An antibody Fv against dUTP diphosphatase

The target is dUTP diphosphatase from Candidatus Uhrbacteria: MSLVLKVKKLDPRAQLPRYALTGDAGLDIFCLDAVVIPPHERVVVHTGVAIEIPAGFVGLMWDRGGHAAKRGLTNMGGVYDSGYRGEVLPILYNTTEAPVTLETGSGVSQLLIQTVENVEFSEVEELSSSERGENRWSSTGV

We start from this antibody Fv: VH: QVQLVQSGAEVKKPGSSVKVSCKVSGGFGIMDYFNWVRQAPGQGLEWMGRILTIVGDTNYAQKFQGRVTITADESTSTAYMELSSLRSEDTAVYYCARLDLKTLETIWGQGTMVTVSS VL: DIQMTQSPSSLSASVGDRVTITCQASQDIGYILNWYQHKPGKAPNLLISDASNLETGVPSRFSGSGSGTHFTFTISSLQPEDIATYYCQHDSTTRPTTFGQGTKLEIK

Computed backbone of the complex, before any changes:
Amino acid sequence: MSLVLKVKKLDPRAQLPRYALTGDAGLDIFCLDAVVIPPHERVVVHTGVAIEIPAGFVGLMWDRGGHAAKRGLTNMGGVYDSGYRGEVLPILYNTTEAPVTLETGSGVSQLLIQTVENVEFSEVEELSSSERGENRWSSTGV
Amino acid sequence: QVQLVQSGAEVKKPGSSVKVSCKVSGGFGIMDYFNWVRQAPGQGLEWMGRILTIVGDTNYAQKFQGRVTITADESTSTAYMELSSLRSEDTAVYYCARLDLKTLETIWGQGTMVTVSS
Amino acid sequence: DIQMTQSPSSLSASVGDRVTITCQASQDIGYILNWYQHKPGKAPNLLISDASNLETGVPSRFSGSGSGTHFTFTISSLQPEDIATYYCQHDSTTRPTTFGQGTKLEIK
Repeated sequence: MSLVLKVKKLDPRAQLPRYALTGDAGLDIFCLDAVVIPPHERVVVHTGVAIEIPAGFVGLMWDRGGHAAKRGLTNMGGVYDSGYRGEVLPILYNTTEAPVTLETGSGVSQLLIQTVENVEFSEVEELSSSERGENRWSSTGV
Repeated sequence: QVQLVQSGAEVKKPGSSVKVSCKVSGGFGIMDYFNWVRQAPGQGLEWMGRILTIVGDTNYAQKFQGRVTITADESTSTAYMELSSLRSEDTAVYYCARLDLKTLETIWGQGTMVTVSS
Repeated sequence: DIQMTQSPSSLSASVGDRVTITCQASQDIGYILNWYQHKPGKAPNLLISDASNLETGVPSRFSGSGSGTHFTFTISSLQPEDIATYYCQHDSTTRPTTFGQGTKLEIK
């Protein structure tokens, strides 16, 4: 049984998230309107969609590789918990000296849906030894 | 319980400015919009603008472009709305409203009466 | 900006009557429409979200329906405490928020 991501359009102009290719890890996320990202600034991008991530999962907002490599854009603040119900709002940062423009309906980010564990914490005075930490390898050349 | 507490009533002269504050008990949430809405006597509710407090992104109603400035101060957990070049028709009750984007819950302040008269 | 037009602008009805208020959006807004009740001296009170979702604690006599550009708000059996002005509102967070001009409801 496939995992279902519920998606709500907040704006009829919105483009729903989708996998571009079979086997893609991330859902493409699209901007609602054209976006200008000034040099060395971050911009909140409106998508016009809201999502409901199933319990036990997290949404991780990641860079699109082409935007990172070719345009110098990166995502900031990309964790969406299963309780989040508001508009999906990627934050894009422009690392370059020139403004970057993304046209209306462009893919701006990708969203990974994956399992996440909620751990119990145990404060300890010592951590256990490991094979990596107990052997005195020379890490500087070997 | 989260509450929004606004600054007290003000009487202003035409041509001056007013700055209304809206303090959030418990601080700003991670993803909060603060909206400003007013109602003049005998008139309907009128949205003025909003701010997304985490990044300071603002959006203003076209009618108020150039006269309204909405800001937020995280250190005091307070949003502000400043309206300049006041006219008698700016006499109104001014409300702040917080939309929590995580839960979609909206909470309203008590309102601030601003009277513009000579 | 999207414009919201309410009808009627005022309404007088008797206790027990069915009351209907309509709201027209200038563009397709899907289901993204709220209904507010506003009483003098009080903050606005959200009754219905997303055209038809009754907010927690709101009496079941209130209801809403519609999508696209045409929406209705109904009070199935008017009560004395329902005297207020009612507003439709569009807030998608993607655009400036807009309110209808309001419908003033009075009891005969």

All structures and binding effects here are model predictions, and experiments might show something different.

We begin with the replacement VH D57E, numbering sequentially along each chain. This aspartate, in CDR-H2, only grazes the target's H46. The variant is predicted to bind more strongly than the starting design. The glutamate lies against H46 and forms a hydrogen bond with it, so the likely explanation is reach: one extra methylene carries the same acidic group to the histidine. We keep it, and this becomes the working design.

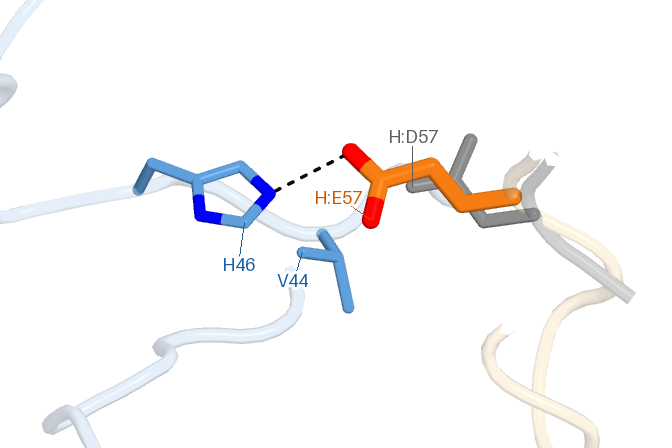
VH D57E near the target's V44 and H46, with the old side chain in gray, the new one in orange and target residues in blue. Only one of the repeated predictions is pictured each time, with dashes for its possible hydrogen bonds; the discussion ignores those that don't recur across predictions.

The second round pairs VL G30I with VL T94S. The glycine, in CDR-L1, hardly meets the target's P12, while the threonine, in CDR-L3, hydrogen-bonds to the target's D11 and rests on its L32. After these replacements, the binder shows a predicted gain in affinity over the working design. VL I30 now lies across the target's K9, D11 and P12, and VL S94 gives up the threonine's partners for H46. The isoleucine plausibly covers surface that glycine leaves bare, but we cannot divide the credit between two simultaneous changes. Both go forward.

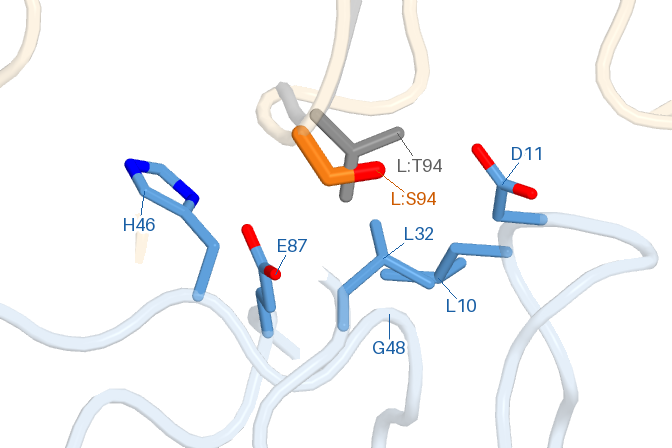
VL T94S amid the target's L10, D11, L32, H46, G48 and E87.

Now take VH L52F, in CDR-H2, where the leucine sits against V44 on a strand of the target. Judged against the working design, the computed effect on binding is a reduction. The phenylalanine still meets V44 and also reaches the target's L89, while VH M31 shifts from L89 to Y84. The ring may simply displace a neighbor that already covers this patch, so an added contact need not be a net gain. The leucine stays.

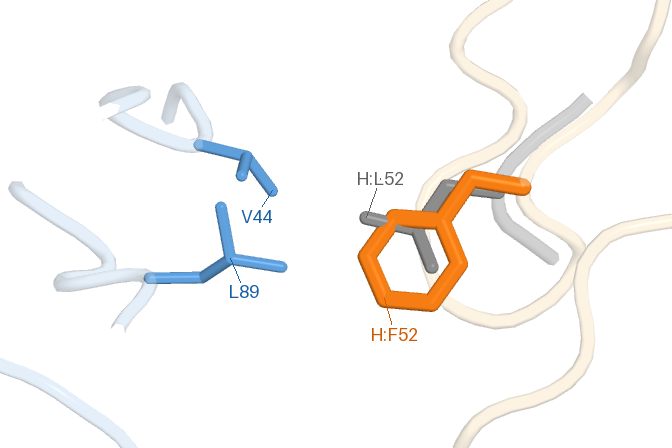
VH L52F with the target's V44 and L89.

In round four we make two replacements in CDR-L1, VL D28P and VL Y31E. The aspartate rests on the target's P12 and the tyrosine on its K8. With this pair, predicted affinity falls sharply. The proline holds no lasting contact, and the glutamate lies on the target's L10, close to the like charge of D11. Meanwhile VL I30 loses D11, and VL I32 and VL S92 both lose L10. Charge repulsion, a backbone constrained by proline, or both could be unsettling the light chain's fit. We keep neither.

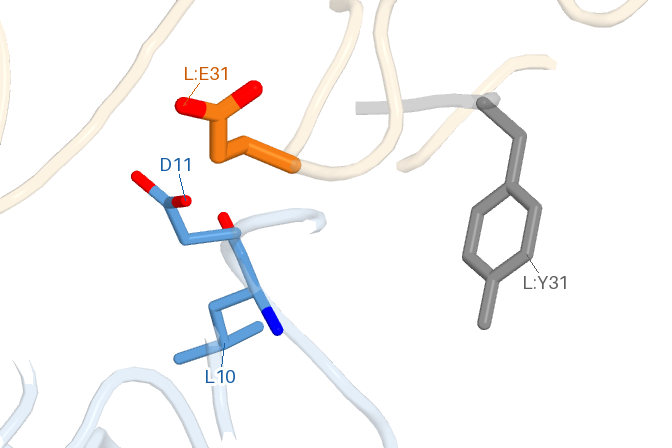
VL Y31E near the target's L10 and D11, with the old binder laid onto the new pose.

Next is VH T53P, at a CDR-H2 threonine that has no stable contact with the target. In the prediction, this variant roughly matches the working design. The proline makes no stable contact either, although its neighbor VH I54 gains a backbone hydrogen bond to the target's R42. Perhaps the loop adjusts a little, but the new bond brings no evident benefit, and we stay with threonine.

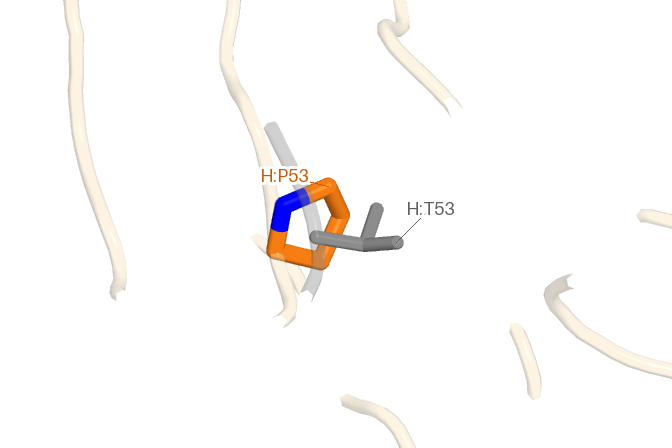
VH T53P, with no target residue close enough to draw.

Round six combines VH T53P with VL S92V, whose CDR-L3 serine leans on the target's L10. The complex is expected to form about as readily as with the working design. The bond from VH I54 to R42 returns, the valine only brushes L10, and VH K102 loses a salt bridge to the target's D81. A more hydrophobic side chain, then, does not automatically sit better against a leucine. Both replacements are set aside.

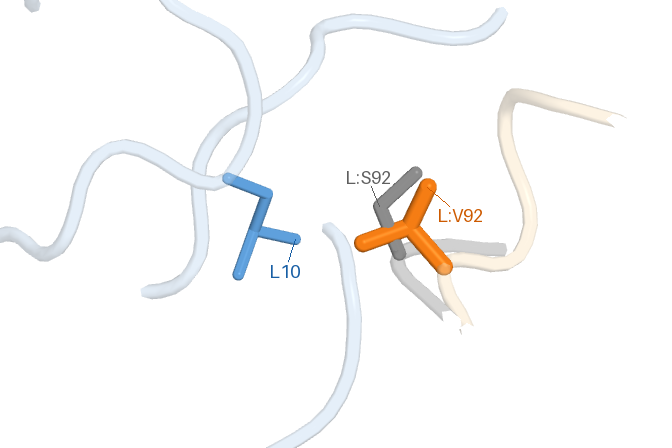
VL S92V beside the target's L10.

We turn to VL R95N in CDR-L3. The arginine forms a salt bridge with the target's D11 but also lies near the positive charge of its R13. The variant's modelled binding is on par with that of the working design. Asparagine hydrogen-bonds to D11 and has no charge to oppose R13, so the lost attraction and the relieved repulsion may roughly cancel. We retain the arginine.

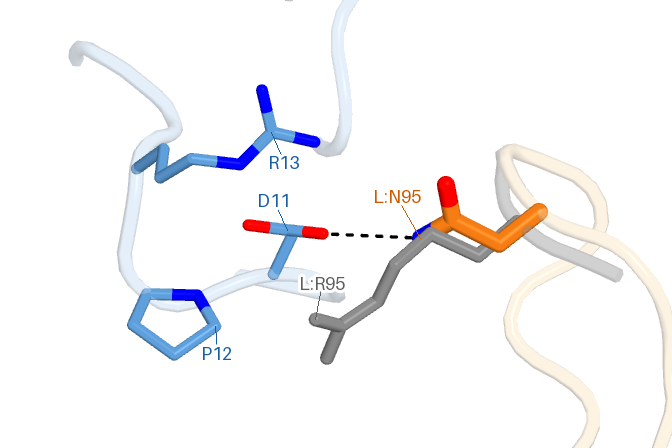
VL R95N with the target's D11, P12 and R13.

Round eight brings in VH L104Y and VL D28F. The leucine, in CDR-H3, lies along the target's R85, and the aspartate, as before, meets P12. After these replacements, the binder shows a large predicted loss in affinity. It can no longer be placed reliably on the target, so we have no new contacts to interpret. Either aromatic ring might be too bulky for its site, but we cannot tell which, and both are dropped.

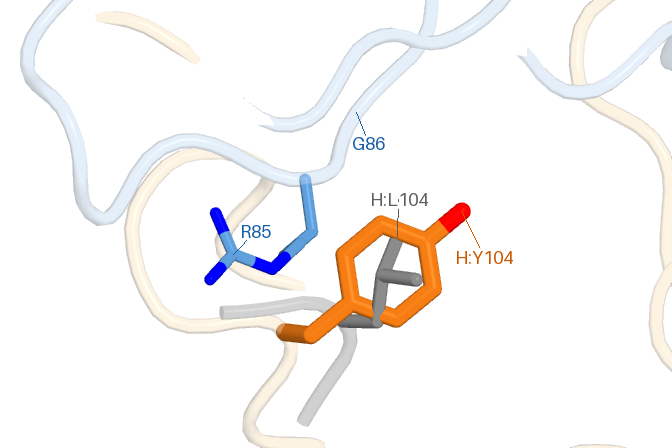
VH L104Y near the target's R85 and G86.

Consider VH T103N, at a CDR-H3 threonine with no persistent partner on the target. Measured against the working design within the model, the effect on binding is essentially neutral. The asparagine finds no partner either, which probably explains why one small polar residue serves as well as another. The working design is unchanged.

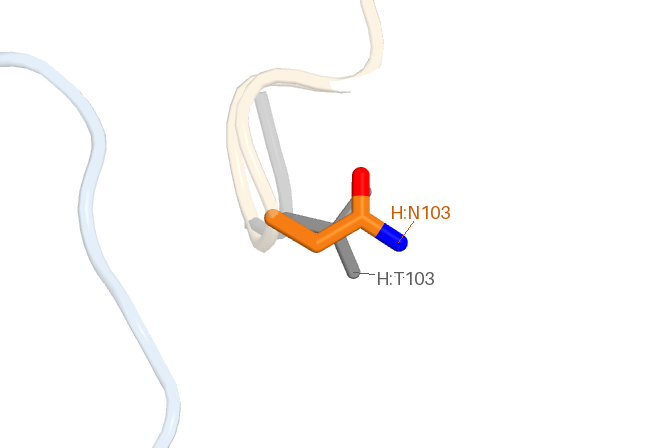
VH T103N, with no target residue within drawing range.

In round ten we try VH E57H with VL Y31N. The glutamate rests on the target's H46 and hydrogen-bonds to it, and the tyrosine lies against K8. With these two, predicted affinity stays about where it is. The histidine settles on the target's V44, VH V55 moves from V44 to R42, and VH M31 picks up Y84, while the asparagine scarcely reaches K8. The new contacts may make up for the old, which suggests that the bond to H46 is only one way to use VH position 57. Neither replacement is adopted.

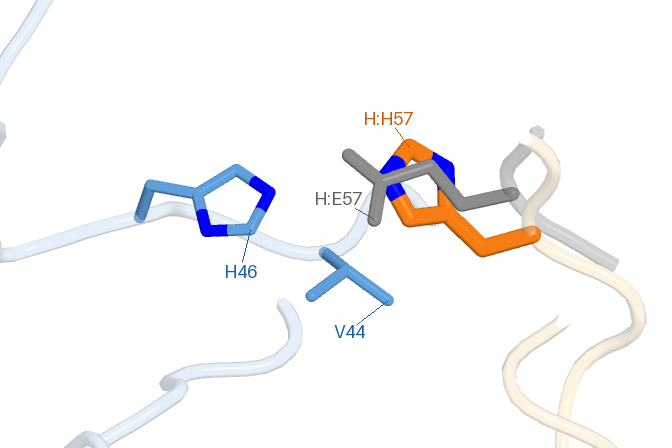
VH E57H with the target's V44 and H46.

The next pair is VH L52R and VH L104I, at the leucines that meet the target's V44 and R85, respectively. This variant is predicted to underperform the working design by a wide margin, and no dependable binding pose emerges. Arginine would bring a charge to a hydrophobic patch, and isoleucine branches closer to the backbone than leucine does. Either could spoil the fit, though without a pose that is conjecture. Both leucines remain.

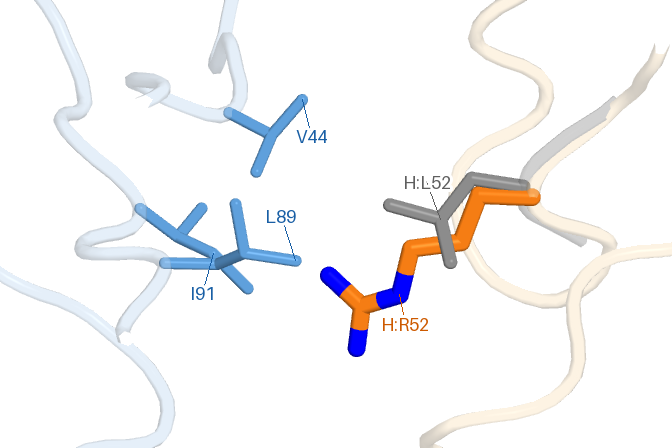
VH L52R near the target's V44, L89 and I91, with the variant laid onto the earlier design's pose.

Round twelve couples VH L52P with VL T93I. The leucine covers the target's V44, while the CDR-L3 threonine hydrogen-bonds to E87 and, through its backbone, to H46. The complex is expected to form far less readily, and the binder's position is again uncertain. Proline could distort CDR-H2, and isoleucine has no hydroxyl to offer the target's E87. The two effects cannot be separated, and we discard the pair.

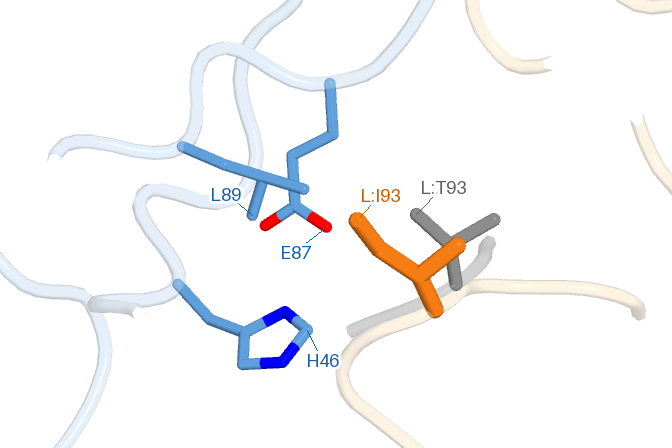
VL T93I near the target's H46, E87 and L89, with the variant laid onto the earlier design's pose.

Back in CDR-L1, we make VL Y31K and VL I32V, where the tyrosine meets the target's K8 and the isoleucine its L10. The variant is computed to bind about as strongly as the working design. The lysine has no regular contact, while the valine keeps hold of L10. As with asparagine earlier, the tyrosine's contact with K8 looks dispensable, and a slightly smaller aliphatic residue seems enough for L10. We carry neither forward.

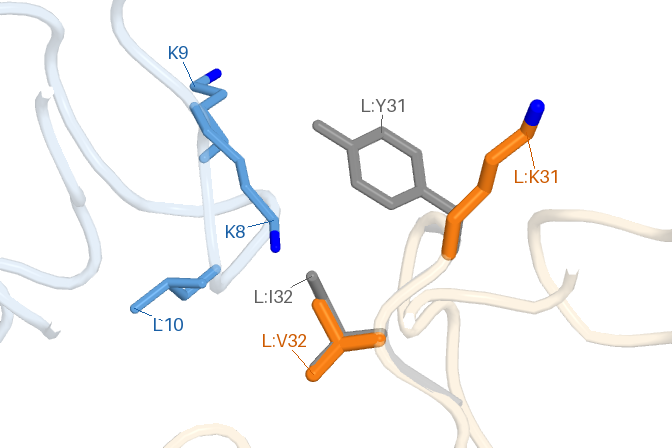
VL Y31K and VL I32V with the target's K8, K9 and L10.

Round fourteen is VH D100N, at a CDR-H3 aspartate that makes no sustained contact with the target. After this replacement, predicted affinity is close to parity with the working design. The asparagine also stays off the target, so the charge here probably contributes little to the interface. We leave the aspartate in place.

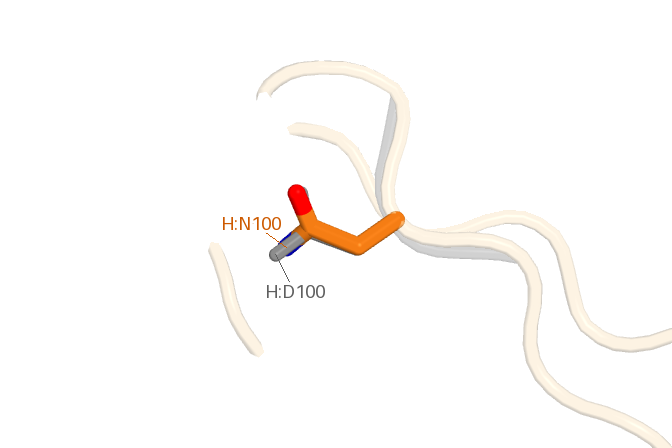
VH D100N, with no target residue near enough to show.

Now we combine VL S94V and VL R95K. The serine sits against the target's H46, and the arginine bridges to D11, near R13. Relative to the working design, the modelled effect is a reduction in binding. Lysine keeps both the salt bridge and the unfavorable closeness to R13. Valine leaves H46 for the target's D11 and L32, where the original threonine sat, but lacks threonine's hydroxyl. That makes valine a plausible cause, although a weaker fit by lysine is also possible. We take neither.

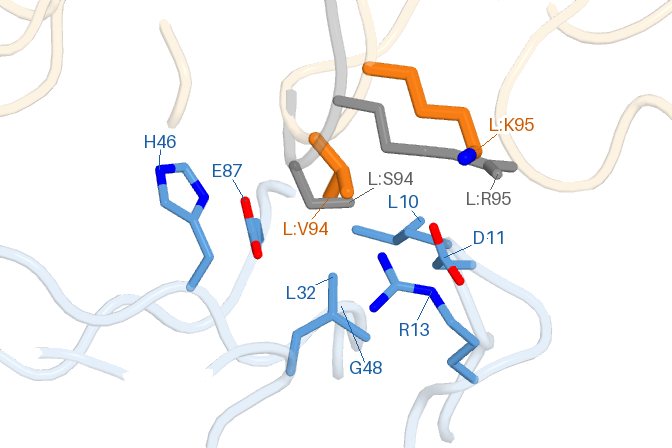
VL S94V and VL R95K amid the target's D11, R13, L32 and H46.

Round sixteen joins VH L104V to VL I32F, at residues that rest on the target's R85 and L10, respectively. With this pair, affinity is predicted to drop steeply. The valine still meets R85, and the phenylalanine spreads over the target's K9, L10, D11 and P12. However, VL I30 loses K9 and D11, and VL S92 loses L10. The ring may be crowding out its neighbors, but every variant that alters VH L104 also fares very poorly, so the valine may share the blame. Both are rejected.

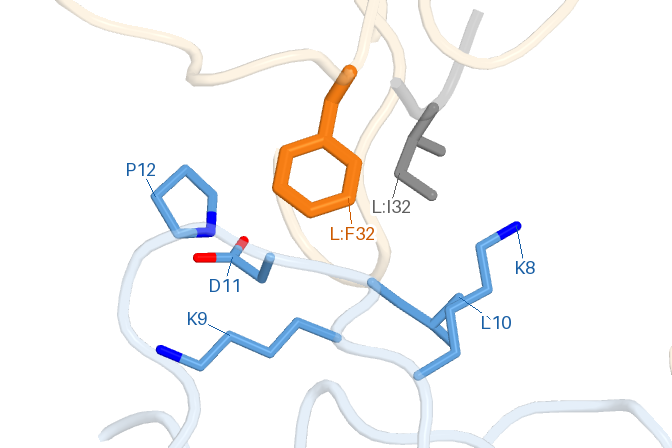
VL I32F with the target's K8, K9, L10, D11 and P12.

The best design overall is therefore the one from round two, carrying VH D57E, VL G30I and VL T94S. It is predicted to bind better than the starting design, with moderate confidence in the modelled interface.

Its sequence is: VH: QVQLVQSGAEVKKPGSSVKVSCKVSGGFGIMDYFNWVRQAPGQGLEWMGRILTIVGETNYAQKFQGRVTITADESTSTAYMELSSLRSEDTAVYYCARLDLKTLETIWGQGTMVTVSS VL: DIQMTQSPSSLSASVGDRVTITCQASQDIIYILNWYQHKPGKAPNLLISDASNLETGVPSRFSGSGSGTHFTFTISSLQPEDIATYYCQHDSTSRPTTFGQGTKLEIK

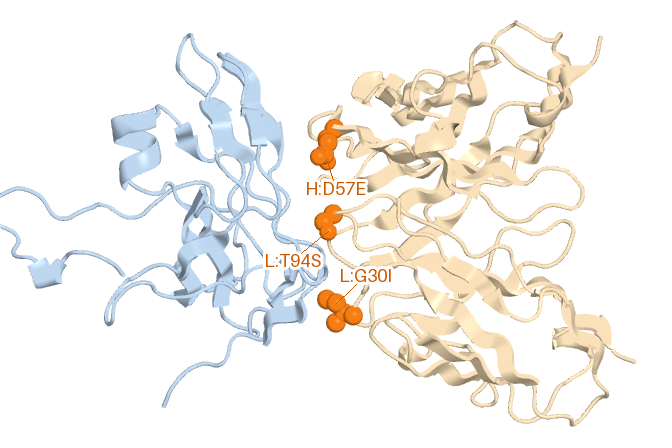
The whole final complex, with the target in pale blue, the binder in pale orange and the side chains that differ from the start as orange spheres.

So what does this target want? Along its stretch from K8 to R13, the predictions favor aliphatic side chains at VL 30 and VL 32, with VL D50 paired to K8 and either arginine or asparagine at VL 95 facing D11. Around the target's H46 and E87, they favor small hydroxyl-bearing residues, VL T93 and VL S94, and a side chain at VH 57 long enough to reach the surface, as glutamate is.

The target's hydrophobic V44 and L89 are covered by VH L52, V55 and M31, with leucine preferred at VH 52. Its loop from G83 to G86 is held by VH L101 and K102, through both side-chain contact and backbone hydrogen bonds, and by VH L104 against R85. VH 53, 100 and 103 tolerate the replacements tried, without benefit.

The predictions argue against phenylalanine at VH 52. More tentatively, since these changes come only in pairs, they argue against arginine or proline there, replacing VH L104 or VL D28, an acid at VL 31, an aromatic ring at VL 32, and nonpolar substitutes at VL 93 and 94. Overall, they favor side chains that reach uncovered target surface while leaving their neighbors' contacts intact.